Nanobody substitutions against an Actinomadura anti-sigma factor antagonist

Target, the Actinomadura anti-sigma factor antagonist (possibly one domain of it): MTSADRPAPPTGLSRERRPGATVVALRGELDMATAPALREALRIALRDPGALVVIDLADVTFCDASGLALLVGTRRRTEREGAAVVLAAPRPHLARLLEISGLDRYFSVHRTVEAAGLAGPGGGSAAA

Starting nanobody, numbered sequentially along the chain: EVQLVESGGGLVQAGGSLRLSCVASGIILRNAHMAWYRQPPGNERDWVATINEYGARYADSVKGRFTVSRDNAKNTLYLQMNSLEPEDTATYYCWDVLLRIWGQGTLVTVSS

This is the structural model for those sequences.
Amino acid sequence: MTSADRPAPPTGLSRERRPGATVVALRGELDMATAPALREALRIALRDPGALVVIDLADVTFCDASGLALLVGTRRRTEREGAAVVLAAPRPHLARLLEISGLDRYFSVHRTVEAAGLAGPGGGSAAA
Amino acid sequence: EVQLVESGGGLVQAGGSLRLSCVASGIILRNAHMAWYRQPPGNERDWVATINEYGARYADSVKGRFTVSRDNAKNTLYLQMNSLEPEDTATYYCWDVLLRIWGQGTLVTVSS
Repeated sequence: MTSADRPAPPTGLSRERRPGATVVALRGELDMATAPALREALRIALRDPGALVVIDLADVTFCDASGLALLVGTRRRTEREGAAVVLAAPRPHLARLLEISGLDRYFSVHRTVEAAGLAGPGGGSAAA
Repeated sequence: EVQLVESGGGLVQAGGSLRLSCVASGIILRNAHMAWYRQPPGNERDWVATINEYGARYADSVKGRFTVSRDNAKNTLYLQMNSLEPEDTATYYCWDVLLRIWGQGTLVTVSS
């Protein structure tokens, strides 16, 4: 059985608050059918986001142009409210889509949520 | 190279005020995503406030008491802290969120 035969996770999101940051994990498919509900869920989840929003893409199994537009719109809205947005852990297909679309230069893209987070000098790992 | 240098910390009685400064070099603050964080003694670093070109946001614990601002001509970020409480005692850091560059910090001690 190949990974192509695995059922997609149900589309949705979950939120984890951290000191000065909000991690939102998206899962499933980001497309024209799911984007309207996800946009509203992101609006709610990203109230009072702190300094940084990390969008965790590890469980995103499909993304088309509507999904990319969802990510762009989320960044624009969040920045107008004073917080930055970064992407974490896109699967290889989504990482390639970000490169082809040029959005890998628009977004700060990180391999892991830990790398995307707020690690700093007072956080113990400042030397890195 | 980008550098961030905080100043303005010190000892203040509860109810008092302080203004912290963060002088930036190597970047233009007008377009930067900047933040103030603080690390209370023996605790993890907490977010205080964020500012970018569109606006500012504040942690609930400081909302209404602290104000972040910047002077683009001096390339300096400020944190005005009013109605200080002993729980505000911490080392305060400014941070460039996207470049991931921190200053060295300035200590604020609020005595009861």

All structures and binding outcomes here were estimated by computation, and none has been measured.

1. As far as predicted binding went, Y54K/Y58F was detrimental relative to the starting design, the initial baseline. Binder Y54 in CDR2 had rested against the target's helical E79 and R80, while binder Y58 had no consistent contact. The candidate could not be placed confidently on the target. Trading a broad ring for a flexible cation beside target R80 may have hurt, though the two substitutions were not separated.

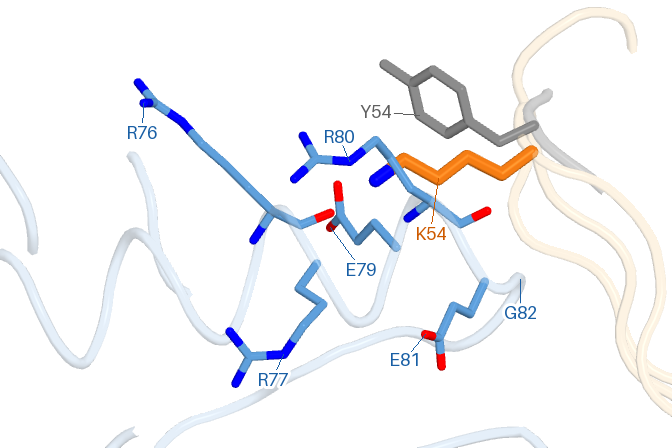
Y54K laid onto the baseline pose near target E79, R80 and E81, with the old side chain gray, the new one orange and target residues blue. The close-ups each come from a single predicted structure, whose polar contacts are dashed; a bond that most other predictions lack is treated as absent in the text.

2. The H33P/E53R/Y54D/R100K candidate drew a strongly detrimental predicted verdict. In the baseline, binder H33 in CDR1 lay against target E79 and A84, and binder R100 in CDR3 hydrogen-bonded to the backbone of target A115, A116 and G117. Binder E53 had no regular partner. No reliable pose emerged. Proline could have distorted CDR1, and aspartate at binder position 54 could have been repelled by target E79.

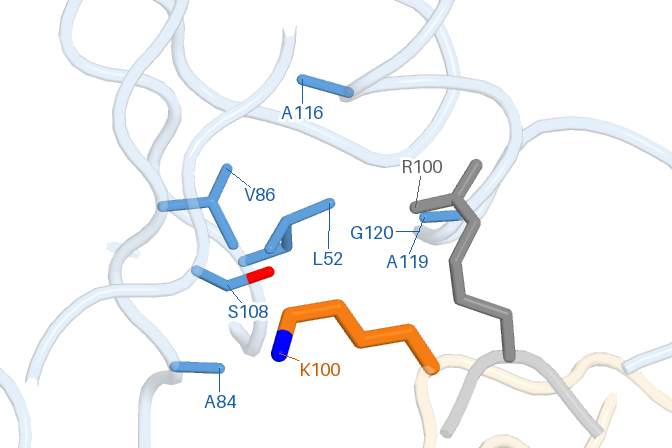
R100K with target V86, S108 and A116.

3. Computed against the baseline, T50M/I51F/N52Y/Y54G was strongly negative for binding. In the binder's CDR2, T50 had sat against target A51, I51 had grazed target G82, and N52 had hydrogen-bonded to the target's E79 backbone while touching G82. The candidate's placement was uncertain. Three larger side chains plausibly crowded this close-fitting patch, while glycine removed the neighboring ring.

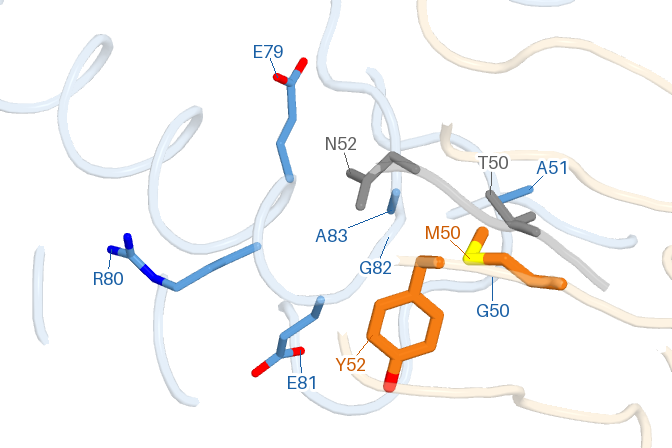
T50M and N52Y with target A51, E79 and G82.

4. For binding the target, Y54W/R100W was predicted to be highly detrimental, and no dependable complex was found. Tryptophan kept binder position 54 aromatic but needed more room beside target E79 and R80. At binder position 100, it replaced a flexible cation, well suited to backbone carbonyls around target A115 to G117, with a rigid ring. Either change could have been responsible.

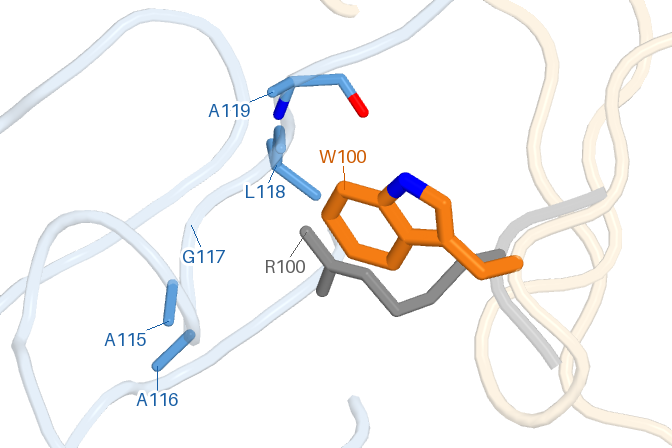
R100W laid onto the baseline pose near target A115, A116 and G117.

5. The computed verdict on T50P/N52Y was very unfavorable. The model could not settle on a pose, leaving no clear replacement for binder T50's contact with target A51 or binder N52's bond to the target's E79 backbone. Proline lacks the backbone NH needed for strand pairing, and tyrosine probably could not reproduce the short reach of the asparagine amide.

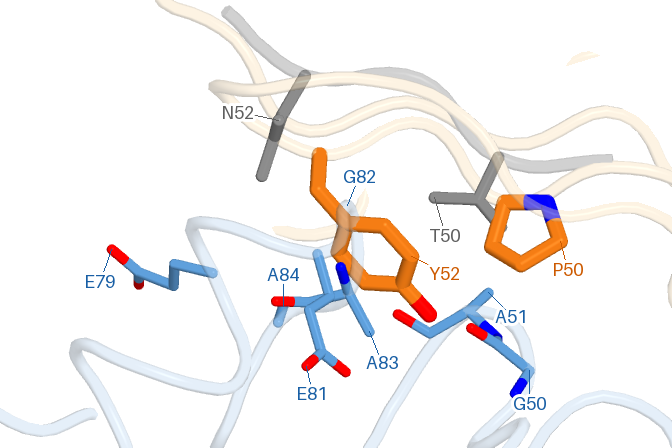
N52Y and T50P laid onto the baseline pose near target A51, E79 and G82.

6. Compared with the baseline, I51L/N52S/G55A/L98I came out negative for predicted binding. Binder I51 and G55 had only brushed target G82, while binder L98 in CDR3 had leaned on the strand residue A84 of the target. The new pose was unreliable. Serine may have been too short to keep binder N52's hydrogen bond, but this candidate could not single it out.

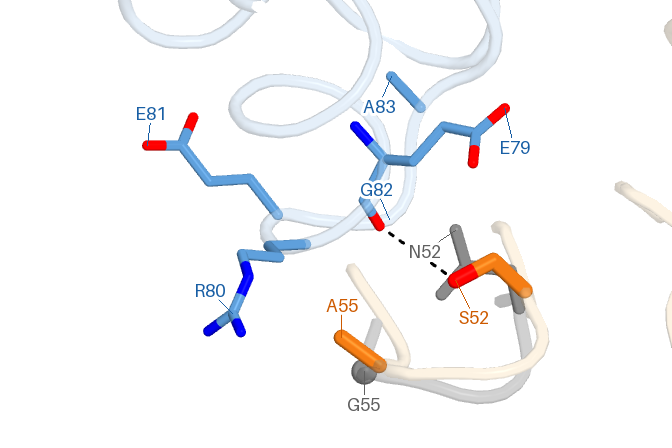
N52S and G55A with target E79, E81 and G82.

7. In terms of modelled binding, H33R/T50W/R57K/V97I was severely detrimental. Binder R57 in CDR2 had formed salt bridges with target D48 and E81 and lain along P49 and G82, while binder V97 had met target L52 and A84. No credible pose remained. Lysine kept the charge but lacked arginine's broad bonding group, and the bulk added at binder positions 33 and 50 may have prevented a close approach.

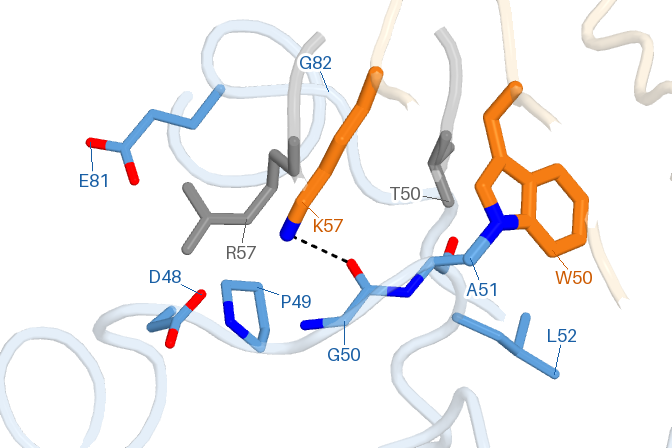
R57K and T50W with target D48, A51 and E81.

8. A35E/L98F received a predicted verdict of strongly detrimental. Binder A35 had been at the edge of contact with target A51, and binder L98 had covered target A84. The complex became uncertain. Both partners were small and nonpolar, so a buried carboxylate or an oversized ring could have explained the loss.

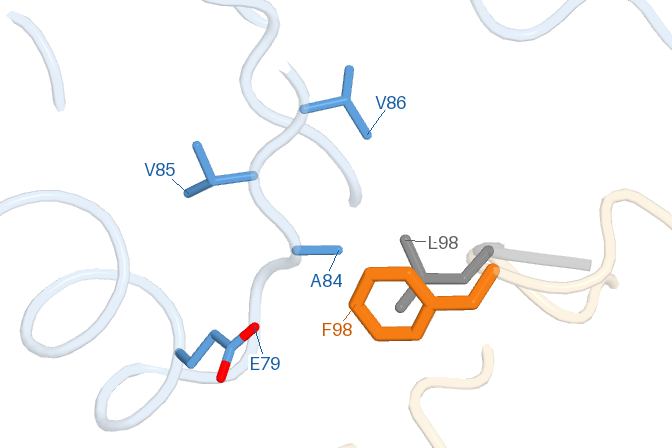
L98F laid onto the baseline pose near target E79, A84 and V86.

9. Computed against the baseline, M34L was essentially flat for binding. Neither methionine nor leucine at this CDR1 position made a lasting target contact, consistent with a conservative exchange in a side chain that usually faces the nanobody core. The starting design remained the baseline.

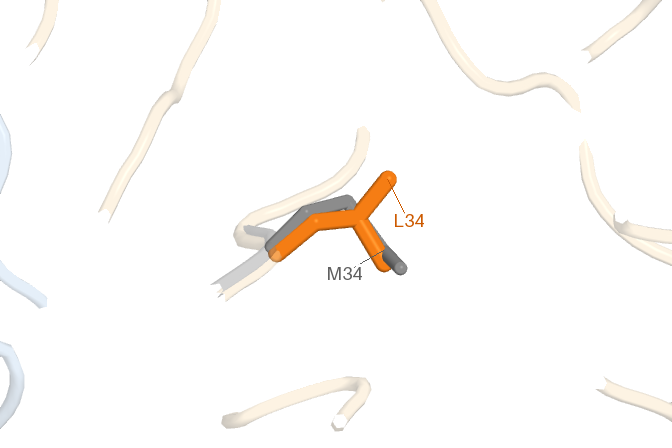
M34L, with no target residue close enough to be drawn.

10. As far as predicted binding went, A32S/R100K was beneficial and became the baseline. Binder position 32 stayed clear of the target. Binder K100 kept the backbone hydrogen bonds to target A116 and G117, lost the one to A115, and added packing against A116. Lysine may have fitted this helix end more neatly, although serine could have contributed indirectly. R100K had also been in candidate 2, whose loss therefore probably came from its other substitutions.

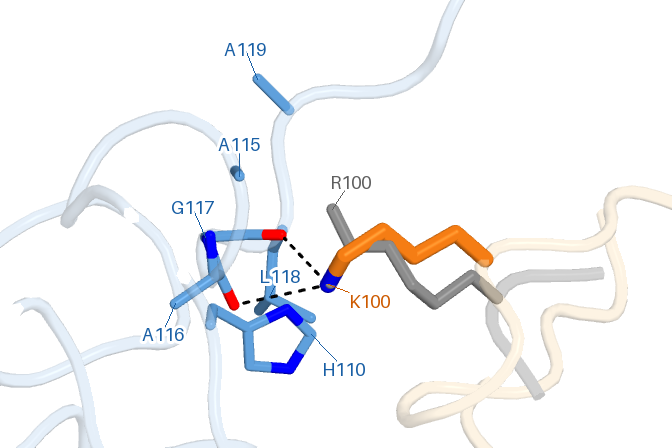
R100K with target A115, A116 and G117.

11. The modelled verdict on H33L/K100R was heavily detrimental, with no trustworthy pose. In the baseline, binder H33 had hydrogen-bonded to target E79 as well as touching E79 and A84, and leucine could not supply that bond. Arginine at binder position 100 had been compatible with the starting complex, so losing the histidine seemed the likelier main cause.

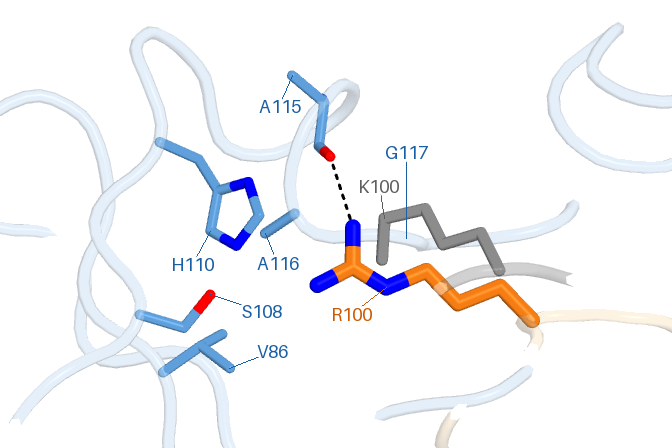
K100R with target H110, A115, A116 and G117.

12. Relative to the baseline, G55A/L99G was computed to be strongly positive for binding and was carried forward. Where binder G55 had just reached target G82, alanine's methyl group rested against target E81. Binder position 99 had no persistent contact before or after. The methyl may have filled a small gap, and glycine may have relaxed CDR3, but their shares were unresolved. G55A had not been enough to rescue candidate 6.

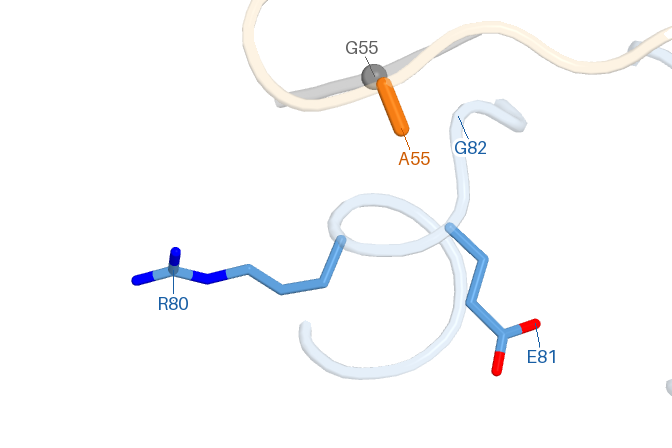
G55A with target R80, E81 and G82.

13. For predicted binding, Y54V/R57Y/W95I/K100P was highly detrimental. In the baseline, binder Y54 had covered target E79 and R80, binder R57 had paired with target D48, binder W95 had skimmed target L52 and G117, and binder K100 had lain against target G117. The candidate had no convincing placement. It removed two rings and two positive charges, which probably weakened the CDR2 and CDR3 patches together.

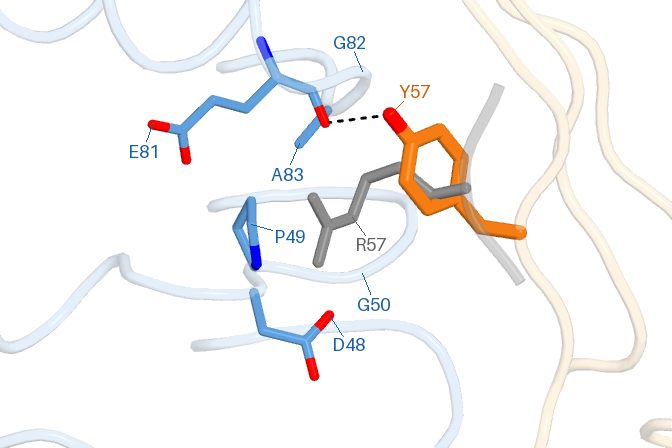
R57Y with target D48, P49 and E81.

14. I51L/R57Y/V97L/K100L earned a strongly detrimental computed verdict, and the pose shifted. Binder Y57 still touched target E81 and G82 but lost the D48 salt bridge and the P49 contact. Binder L97 moved from target L52 to A51 and A84, binder L100 met target H110 and A116, and binder L51 lost its faint contact. Also gone were binder N52's hydrogen bond and the contacts of binder W47 and T50 with target G50 and A51, respectively. New nonpolar contacts apparently could not replace the polar anchors.

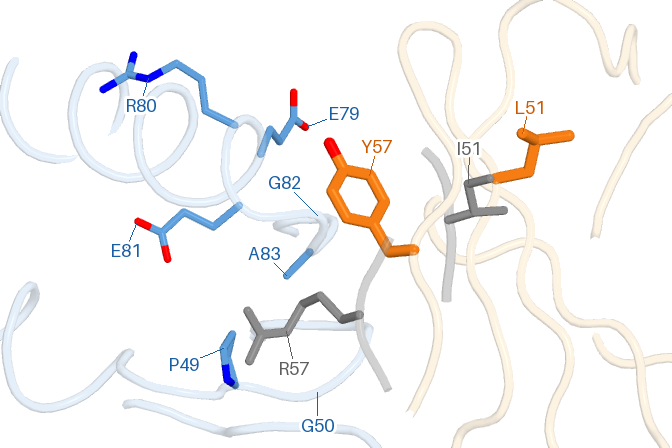
R57Y and I51L with target P49, E81 and G82.

15. Computed against the baseline, V97I was about flat for binding and was not kept. Binder I97 retained target L52 and also reached A51, while binder R57 gained a contact with target A83. This nonpolar patch seemed to have room for another carbon, but the extra contacts brought no clear advantage.

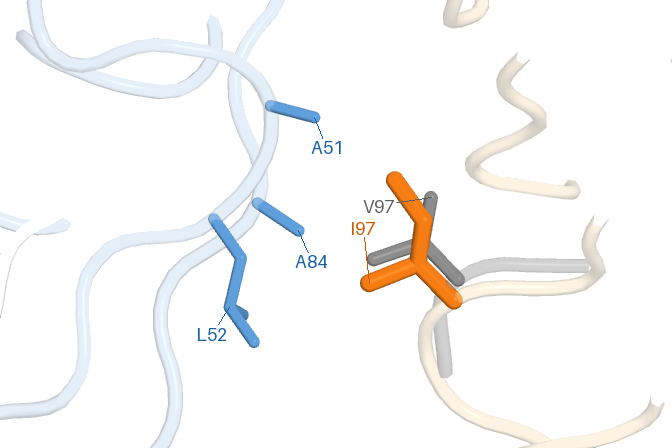
V97I with target A51, L52 and A84.

16. As far as modelled binding went, R30E was beneficial and became the baseline. Neither side chain at this CDR1 position had a stable target partner, so the contacts did not explain the gain. An indirect effect of the charge reversal was possible.

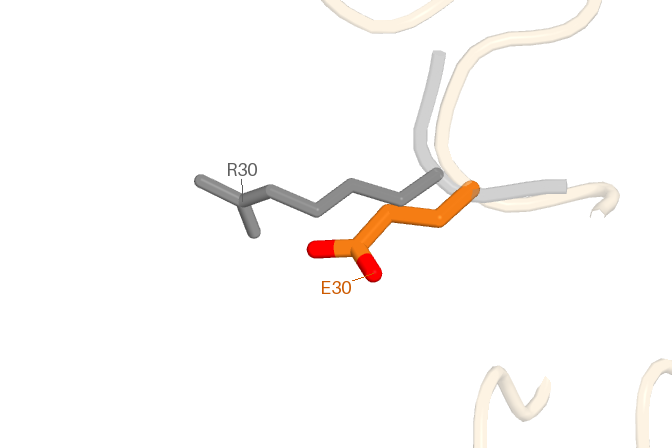
R30E, with no target residue close enough to be drawn.

17. The predicted verdict on T50D alone was strongly detrimental. Binder T50 had rested on target A51, and with aspartate the pose could no longer be assigned with confidence. The likely cost was burying a charge against a methyl group that offered no compensating interaction.

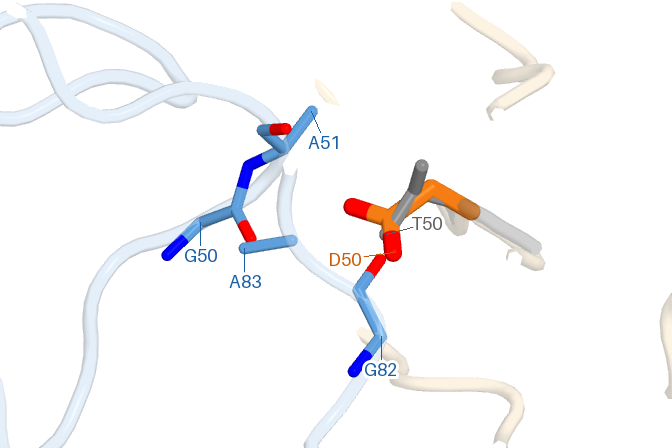
T50D laid onto the baseline pose near target G50, A51 and G82.

18. Compared with the baseline, L29I/M34L/T50A/E53R was positive for predicted binding and was adopted. Binder A50 kept the contact with target A51, binder W95 now packed against target L52, and binder positions 29, 34 and 53 remained without regular partners. Alanine may have allowed closer seating, consistent with the losses of candidates carrying methionine, proline, tryptophan or aspartate there. Its contribution was not isolated, although M34L alone had been neutral.

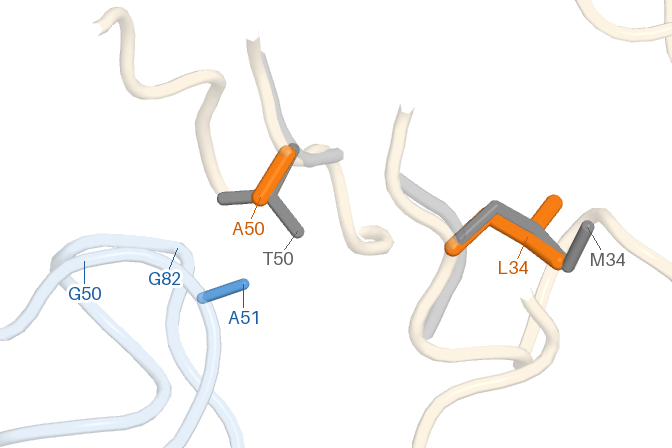
T50A and M34L with target G50, A51 and G82.

Candidate 18 was the best design overall, with a confidently modelled interface and far better predicted binding than the start. It carried L29I/R30E/A32S/M34L/T50A/E53R/G55A/L99G/R100K.

Final nanobody: EVQLVESGGGLVQAGGSLRLSCVASGIIIENSHLAWYRQPPGNERDWVAAINRYAARYADSVKGRFTVSRDNAKNTLYLQMNSLEPEDTATYYCWDVLGKIWGQGTLVTVSS

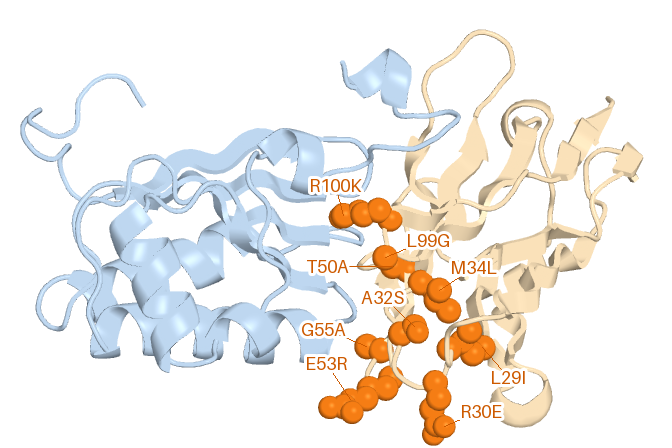
The final complex, with the target pale blue, the binder pale orange and side chains that differ from the start as orange spheres.

The predictions favored a binder that held the target's E79 to G82 segment with precise polar contacts. Binder H33 bonded to target E79, and binder N52 to its backbone. Binder Y54 covered target E79 and R80, while the small binder A55 met target E81. Binder R57 bridged to target D48 and bonded to the backbone of target G50 and E81. Every candidate replacing binder H33, N52, Y54 or R57 fared worse, though always with other substitutions present.

Around target A51, L52 and A84, the predictions favored modest nonpolar side chains: alanine, or the earlier threonine, at binder position 50, valine or isoleucine at 97, and leucine at 98. Binder Y37, W47, W95 and W102 supplied aromatic surface across target P19, G20, G50 to L52, and L118. The backbone of target A116 and G117 suited a flexible cation at binder position 100, with lysine in the best design.

The clearest thing to avoid was an acidic residue at binder position 50. With less certainty, the predictions also disfavored bulk at binder positions 50 and 52, proline at contact sites, and hydrophobic replacements for the polar anchors.